Client: The target is a bacterial methylmalonyl-CoA epimerase: MDLFKVGELYHVGIAVHDALKVAKLYSDVLGLKIEHDETVPDQGVRAIMLSNDKSNSSAIELLEPVVENSSISKFLEKRGEGMHHICYLVEDINVGIKFLEDKNIEMIDRVPREGLNSTIVAFAHPKSLNGVLIELAQKV

The starting nanobody, numbered sequentially along its chain, is: QVQLQESGGGLVQAGGSLRLSCAASGNFSRNYSMGWYRQAPGKEREFVAGIFRDYIRYADSVKGRFTISRDNAKNTVYLQMNSLKPEDTAVYYCAAPKSILFDNYWGQGTQVTVSS

A model of the two together, with the target as the first chain:
């Protein structure tokens, strides 16, 4: 049995009301740069990725809802702006999902879904992870 | 946006078979994965089966009896249900990703009733 382990911390997702405004703030005060800015109309979200331009650098993913009643808009309503999820890169997401399920971690995604930036992703429910929403991402 | 329509439910005797269909319409280029869930009265909705490209998973309670498949030309996902038990009685829903996070589009559901 091969051990599964995550790779790099890929990004921290942050729920915000105005992603561009926060991106400019973080650029001004942390020196981060916008690496990607995508609005996905059919998914109701704008995502802005910020990083410090170093290879293998972790990013901040700012998530702004652009429709009502999405998971992001509900998060903002209940919790306000703040940290939403942590994402780790993995070599093989299907192995990761199976490994976590074998450890009795509740998976939100039992099969992967498409993510941003040519990734496939799967979320693990925070209930089994001390309240932390964790995303696995595989580059494709 | 994506619309999902389930069909193929009905009343069947224990040990029988049914084949459910979930037809997807609209723009779903980001909706490679499709899943089947079910909800019995008074219970939470539970995962039954999912498919993403060639990757397939089943809930333990249905392994060996149910088979999920996809016809990409028709944008349709099927659930072949064999050796049905009264415990399989539920409303069956199909789901597809709505966002890069974990929101889903859901169908309206189709009733499956398995009599003893």
């Amino acid at each position: 049995m091969d051990l599964f382990k995550v790779g790099e911390l890929y990004h921290v997702g942050i729920a915000v009301h105005d992603a561009l405004k926060v991106a400019k703030l973080y650029s001004d005060v942390l020196g981060l740069k916008i690496e990607h800015d995508e609005t996905v109309p059919d998914q109701g979200v704008r995502a802005i990725m910020l990083s410090n331009d170093k290879s293998n650098s972790s990013a901040i993913e700012l998530l702004e809802p652009v429709v009502e009643n999405s998971s992001i808009s509900k998060f903002l309503e209940k919790r306000g702006e703040g940290m939403h999820h942590i994402c780790y890169l993995v070599e093989d997401i299907n192995v990761g999902i199976k490994f976590l399920e074998d450890k009795n971690i509740e998976m939100i995604d039992r099969v992967p879904r498409e993510g941003l930036n040519s990734t496939i992703v799967a979320f693990a429910h925070p209930k089994s992870l001390n309240g932390v929403l964790i995303e696995l991402a595989q580059k494709v | 946006q994506v619309q999902l329509q389930e069909s193929g439910g009905g009343l069947v005797q224990a040990g029988g078979s049914l084949r459910l269909s979930c037809a997807a319409s609209g723009n779903f280029s980001r909706n490679y994965s499709m899943g089947w869930y079910r909800q019995a009265p008074g219970k939470e909705r539970e995962f039954v089966a999912g498919i993403f490209r060639d990757y397939i998973r089943y809930a333990d309670s249905v392994k060996g009896r149910f088979t999920i498949s996809r016809d990409n030309a028709k944008n349709t996902v099927y659930l072949q249900m064999n050796s049905l038990k009264p415990e399989d009685t539920a409303v069956y829903y199909c789901a597809a990703p709505k966002s890069i996070l974990f929101d889903n589009y859901w169908g309206q559901g189709t009733q499956v009733t398995v009599s003893s």

Where does it sit?

Consultant: Its CDR3 loop lies among the target's Gln43, Ser71 and Arg113 and hydrophobic residues such as Leu63, Ile72 and Phe123. CDR2 covers the target's Arg110 to Pro112 and reaches Glu101. All structures and binding outcomes here are computed, and none is measured. Each mutant is compared with the template, the best design so far.

Client: What does lysine 98 to arginine do in CDR3?

Consultant: It scores level with the template, which stays. Lysine only grazes the target. Arginine hydrogen-bonds to the target's Asn69 backbone, to no evident benefit.

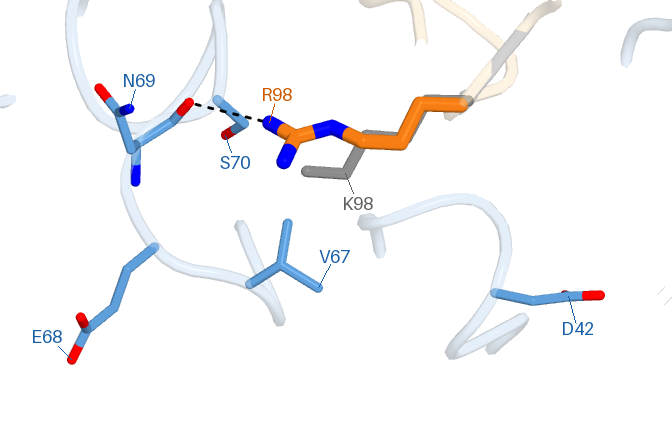
Lysine 98 to arginine near the target's Asp42 and Asn69, with the old side chain gray, the new orange and target residues blue. The close-ups each come from a single predicted structure, whose polar contacts are dashed; the text goes by what most predictions agree on, which may be fewer bonds.

Client: And serine 33 to phenylalanine in CDR1, with phenylalanine 102 to aspartate in CDR3?

Consultant: That mutant scores far below the template and cannot be placed reliably. Ser33 normally hydrogen-bonds to the target's Pro112 backbone, while Phe102 rests against its Ile108, Phe123 and Leu133. Losing the hydroxyl or putting charge in that greasy patch could each be responsible.

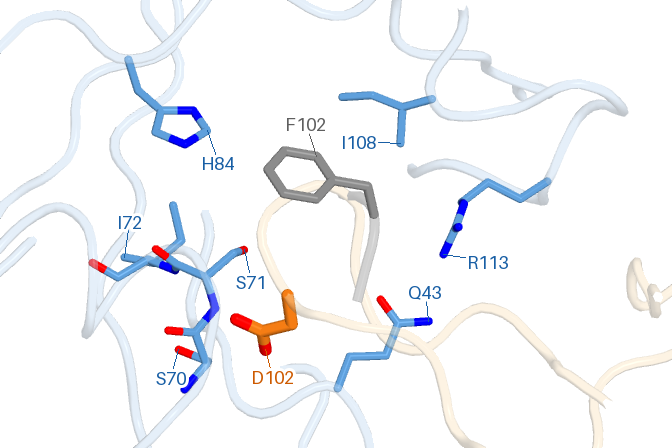
Phenylalanine 102 to aspartate, laid onto the earlier pose, near the target's Ser71, Ile72 and Ile108.

Client: Proline 97 to leucine, in CDR3?

Consultant: It is predicted to weaken binding. Proline lies against the target's Arg113, which leucine hardly reaches. The binder's Leu101 also loses the target's Phe123, so proline may help shape the loop.

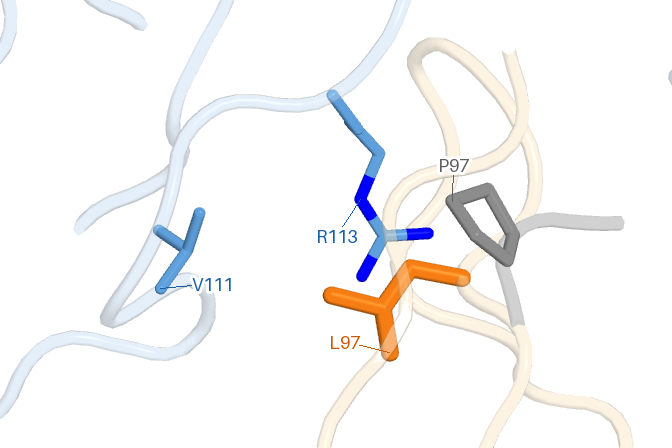
Proline 97 to leucine beside the target's Val111 and Arg113.

Client: Further along CDR3, aspartate 103 to leucine with tyrosine 105 to lysine?

Consultant: The pair comes out behind in the prediction. Leucine still touches the target's Ser71 but cannot make aspartate's hydrogen bonds to it. Lysine drops tyrosine's bond to the target's Asp42 backbone. Either loss may matter.

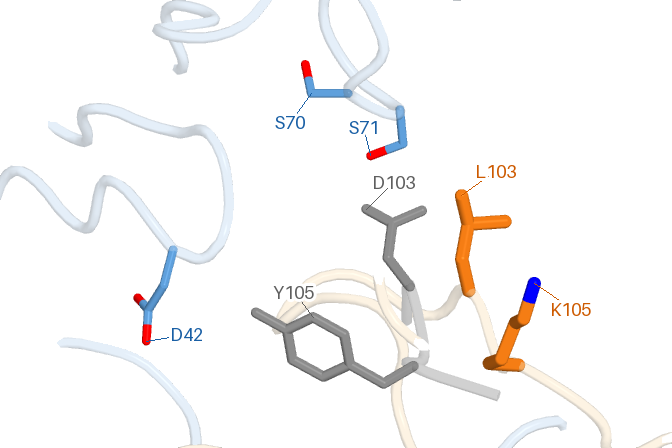
Aspartate 103 to leucine and tyrosine 105 to lysine, with the target's Asp42, Ser70 and Ser71.

Client: How about isoleucine 51 to arginine in CDR2 and isoleucine 100 to valine in CDR3?

Consultant: The prediction hardly moves, so neither is kept. Either residue at 51 merely brushes the target's Val111. Valine loses the target's Val45 but still meets Gly115 and Leu116, and now leans on Gln43.

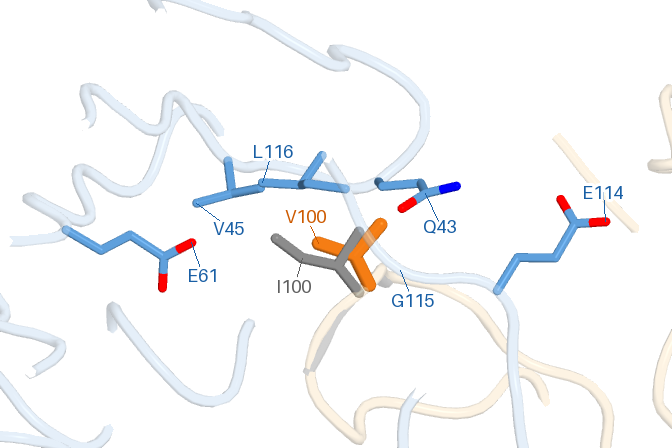
Isoleucine 100 to valine among the target's Gln43, Val45, Gly115 and Leu116.

Client: Aspartate 103 to threonine, with its neighbor asparagine 104 to aspartate?

Consultant: This scores below the template. Threonine gives up the bonds to the target's Ser71, and Asp104 loses asparagine's bond to Arg113 despite its complementary charge. The loop seems to lose its polar anchoring.

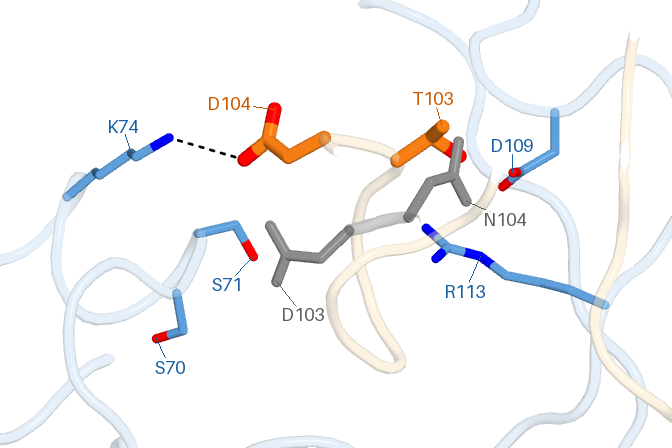
Aspartate 103 to threonine and asparagine 104 to aspartate near the target's Ser71 and Arg113.

Client: What of asparagine 31 to arginine in CDR1, plus arginine 57 to asparagine in CDR2?

Consultant: Together they are predicted to strengthen binding, and this becomes the template. Neither residue at 31 makes lasting contact. Asn57 trades a salt bridge with the target's Glu101 for hydrogen bonds to Glu101 and the Arg110 backbone, and the binder's Tyr58 backbone now bonds to Arg110 too. Removing a positive charge beside Arg110 plausibly helps, though the mutations are not separated.

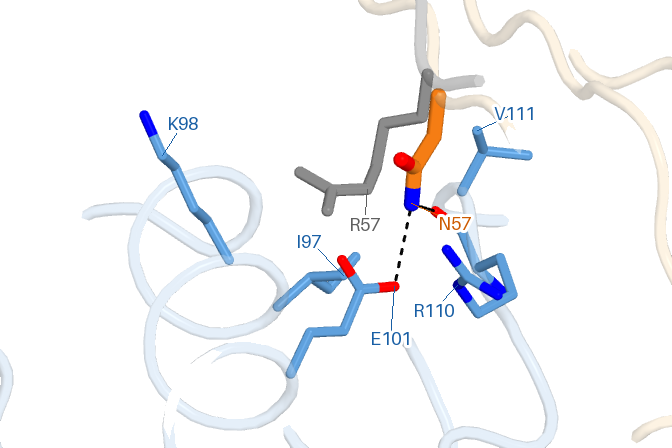
Arginine 57 to asparagine beside the target's Glu101 and Arg110.

Client: Isoleucine 100 to proline?

Consultant: It comes out ahead in the prediction and is carried forward. Proline keeps isoleucine's contacts with the target's Val45, Gly115 and Leu116 and adds Gln43. Valine also reaches Gln43 without a gain, so proline's stiffening of the loop may be the difference.

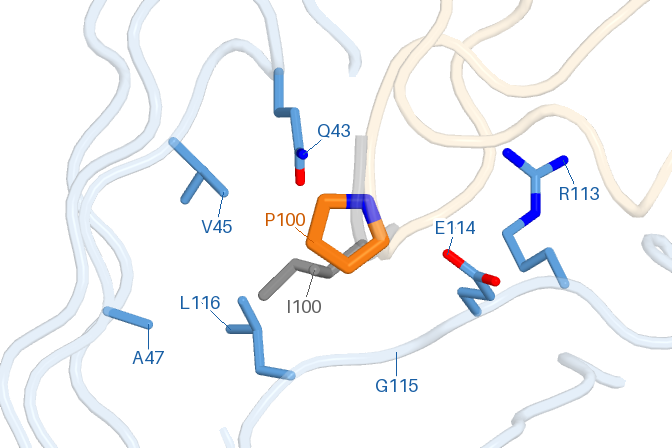
Isoleucine 100 to proline among the target's Gln43, Val45, Gly115 and Leu116.

Client: Arginine 30 to tyrosine in CDR1, with serine 99 to alanine in CDR3?

Consultant: They score about even, leaving the template unchanged. Tyrosine abandons arginine's hydrogen bond to the target's Gln43 and salt bridge with Glu114. Ala99 loses a backbone bond to the target's Arg113, but the binder's Phe102 gains one, perhaps compensating.

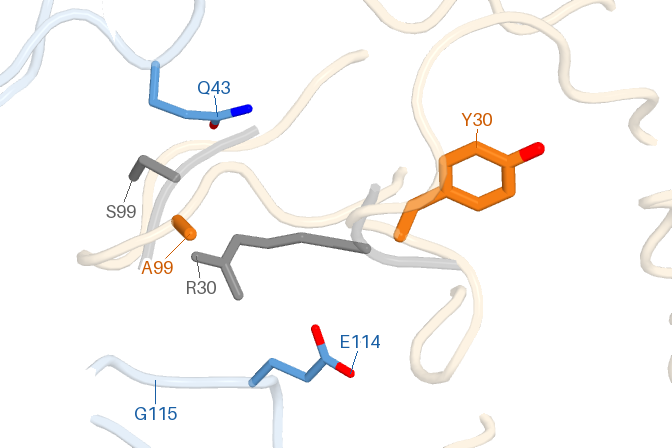
Arginine 30 to tyrosine and serine 99 to alanine, with the target's Gln43, Glu114 and Gly115.

Client: Phenylalanine 52 to leucine in CDR2, with phenylalanine 102 to alanine?

Consultant: The prediction puts this behind, and the binder shifts position. Leu52 still covers the target's Pro112 and Ile120, but Ala102 is too short for Ile108, Phe123 and Leu133. That vacated patch is the likelier cause.

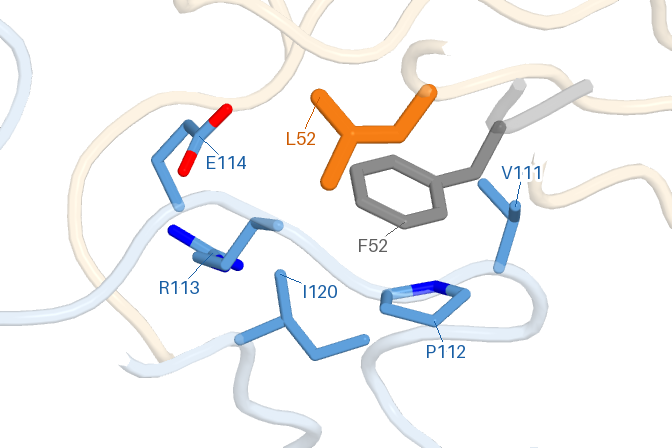
Phenylalanine 52 to leucine near the target's Pro112, Arg113 and Ile120.

Client: Arginine 30 to histidine and isoleucine 51 to valine?

Consultant: Predicted binding is essentially unchanged, and the template stands. Histidine loses the target's Gln43 and Glu114, while position 51 remains peripheral. Arg30's contacts again look dispensable, perhaps because water competes for exposed polar groups.

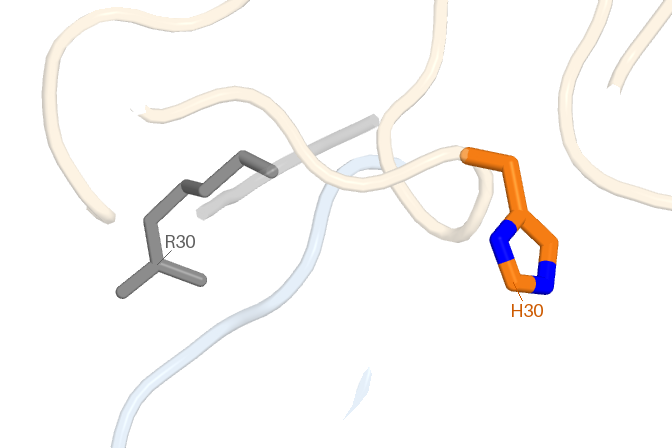
Arginine 30 to histidine, with the old binder laid onto the new pose and no target residue close enough to draw.

Client: Phenylalanine 52 to methionine, with proline 97 to glutamate?

Consultant: This ties with the template and is set aside. Flexible methionine keeps phenylalanine's contacts. Unlike leucine, Glu97 stays against the target's Arg113, and it bonds to the Glu114 backbone, which may offset losing proline.

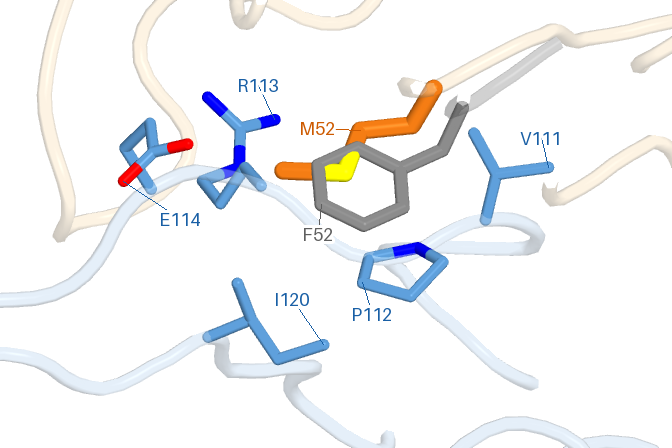
Phenylalanine 52 to methionine along the target's Val111 to Glu114 and Ile120.

Client: Tyrosine 58 to phenylalanine in CDR2, and leucine 101 to phenylalanine in CDR3?

Consultant: The mutant scores on a par, so neither is adopted. Position 58 bonds to the target's Arg110 through its backbone, needing no hydroxyl. Phe101 adds the target's Val45, Leu63 and Leu116 to Ile72 and Phe123, and its backbone bond moves from Arg113 to Ser71. Extra bulk fits without apparent reward.

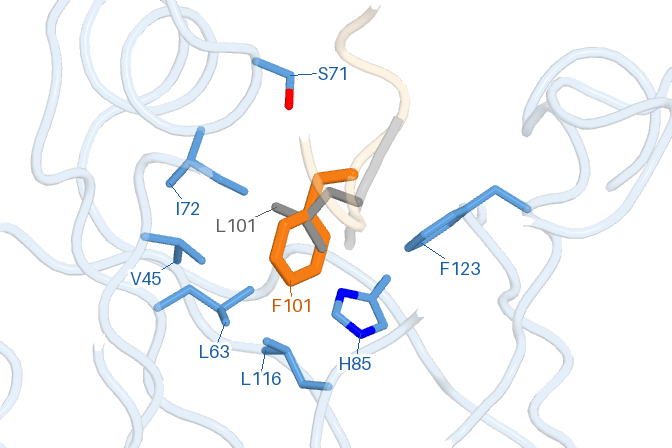
Leucine 101 to phenylalanine among the target's Val45, Leu63, Ile72 and Phe123.

Client: Serine 33 to threonine, with leucine 101 to tyrosine?

Consultant: This scores above the template and replaces it. Threonine preserves the bond to the target's Pro112 backbone. Tyrosine fills much the same pocket as phenylalanine, but also hydrogen-bonds to the target's Glu61. That hydroxyl is a plausible source of the gain, though threonine may contribute.

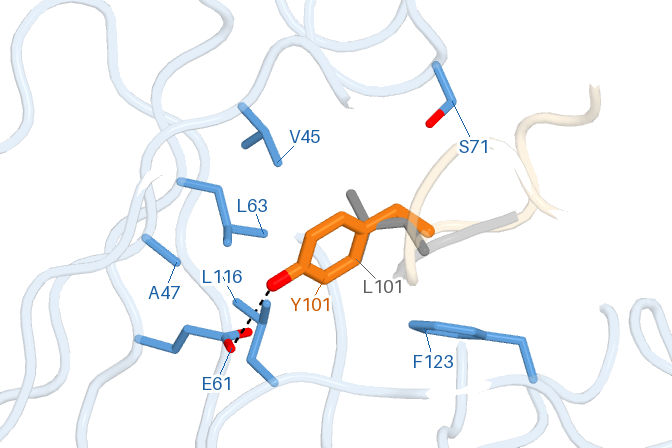
Leucine 101 to tyrosine with the target's Val45, Glu61, Leu63 and Phe123.

Client: What does lysine 98 to arginine do on this template?

Consultant: Here it is predicted to weaken binding greatly. Both side chains only skim the target, and the binder's Tyr32 loses the target's Glu114. Those contacts don't explain so large a drop from a previously neutral mutation.

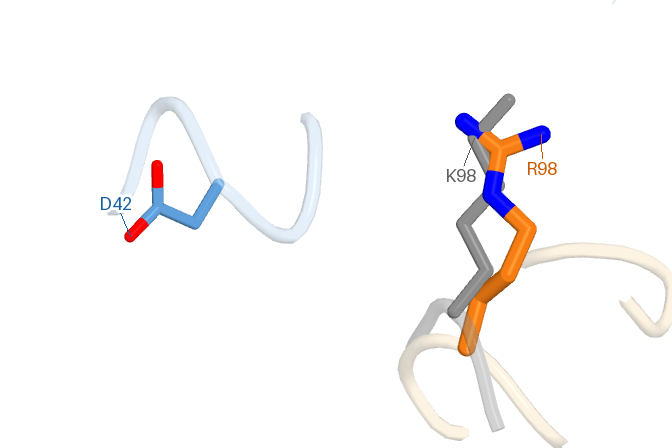
Lysine 98 to arginine near the target's Asp42.

Client: And phenylalanine 52 to leucine together with lysine 98 to arginine?

Consultant: That comes out behind in the prediction. Leu52 keeps the target's Pro112 and Ile120 and adds Arg113, while Arg98 makes only glancing contacts. Arginine is the suspect, given its result alone on this template.

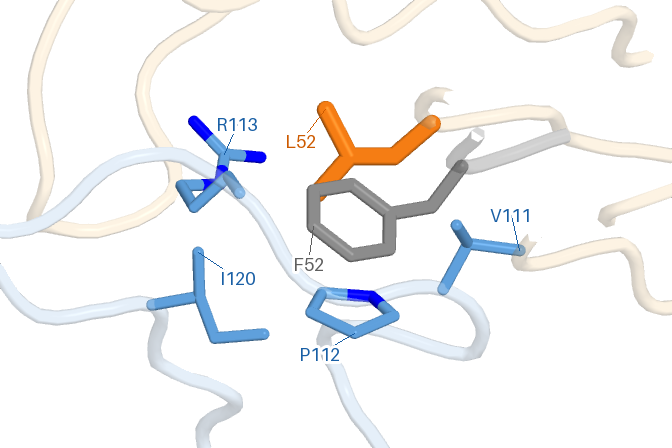
Phenylalanine 52 to leucine beside the target's Pro112, Arg113 and Ile120.

Client: Aspartate 103 to proline, with asparagine 104 to aspartate?

Consultant: It scores below the template, with the binder displaced. Proline loses the hydrogen bonds to the target's Ser71 and has no backbone NH to offer Arg113. Asp104 now forms a salt bridge with Arg113, apparently too little compensation.

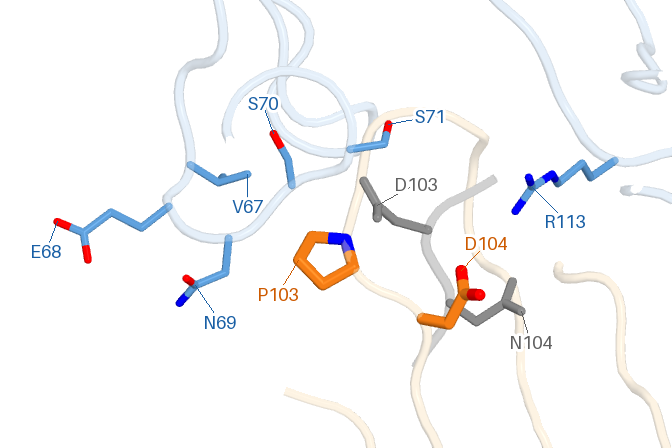
Aspartate 103 to proline and asparagine 104 to aspartate near the target's Ser70, Ser71 and Arg113.

Client: Which design is best overall?

Consultant: The one carrying Arg31, Thr33, Asn57, Pro100 and Tyr101. It scores far above the start, with a confidently predicted interface: QVQLQESGGGLVQAGGSLRLSCAASGNFSRRYTMGWYRQAPGKEREFVAGIFRDYINYADSVKGRFTISRDNAKNTVYLQMNSLKPEDTAVYYCAAPKSPYFDNYWGQGTQVTVSS

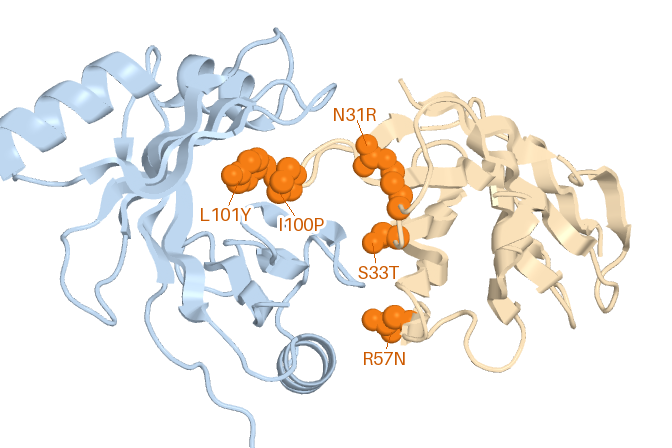
The final complex, target pale blue and binder pale orange, with side chains that differ from the start as orange spheres.

Client: So what does this target want?

Consultant: The predictions favor a CDR3 with compact, rigid Pro100 against the target's Gln43 and Leu116, and Tyr101 filling the hydrophobic pocket while bonding to Glu61. They favor a large hydrophobic side chain at 102, and Asp103 and Asn104 bonding to the target's Ser71 and Arg113. Outside CDR3, they favor a small hydroxyl residue at 33, a hydrophobic one at 52, and neutral, polar Asn57 between the target's Glu101 and Arg110. Positions 30 and 51 look tolerant.

They disfavor leucine at 97, arginine at 98 in the final loop, shrinking or charging 102, and replacing Asp103. Much of this rests on paired mutations, so individual contributions remain inferences.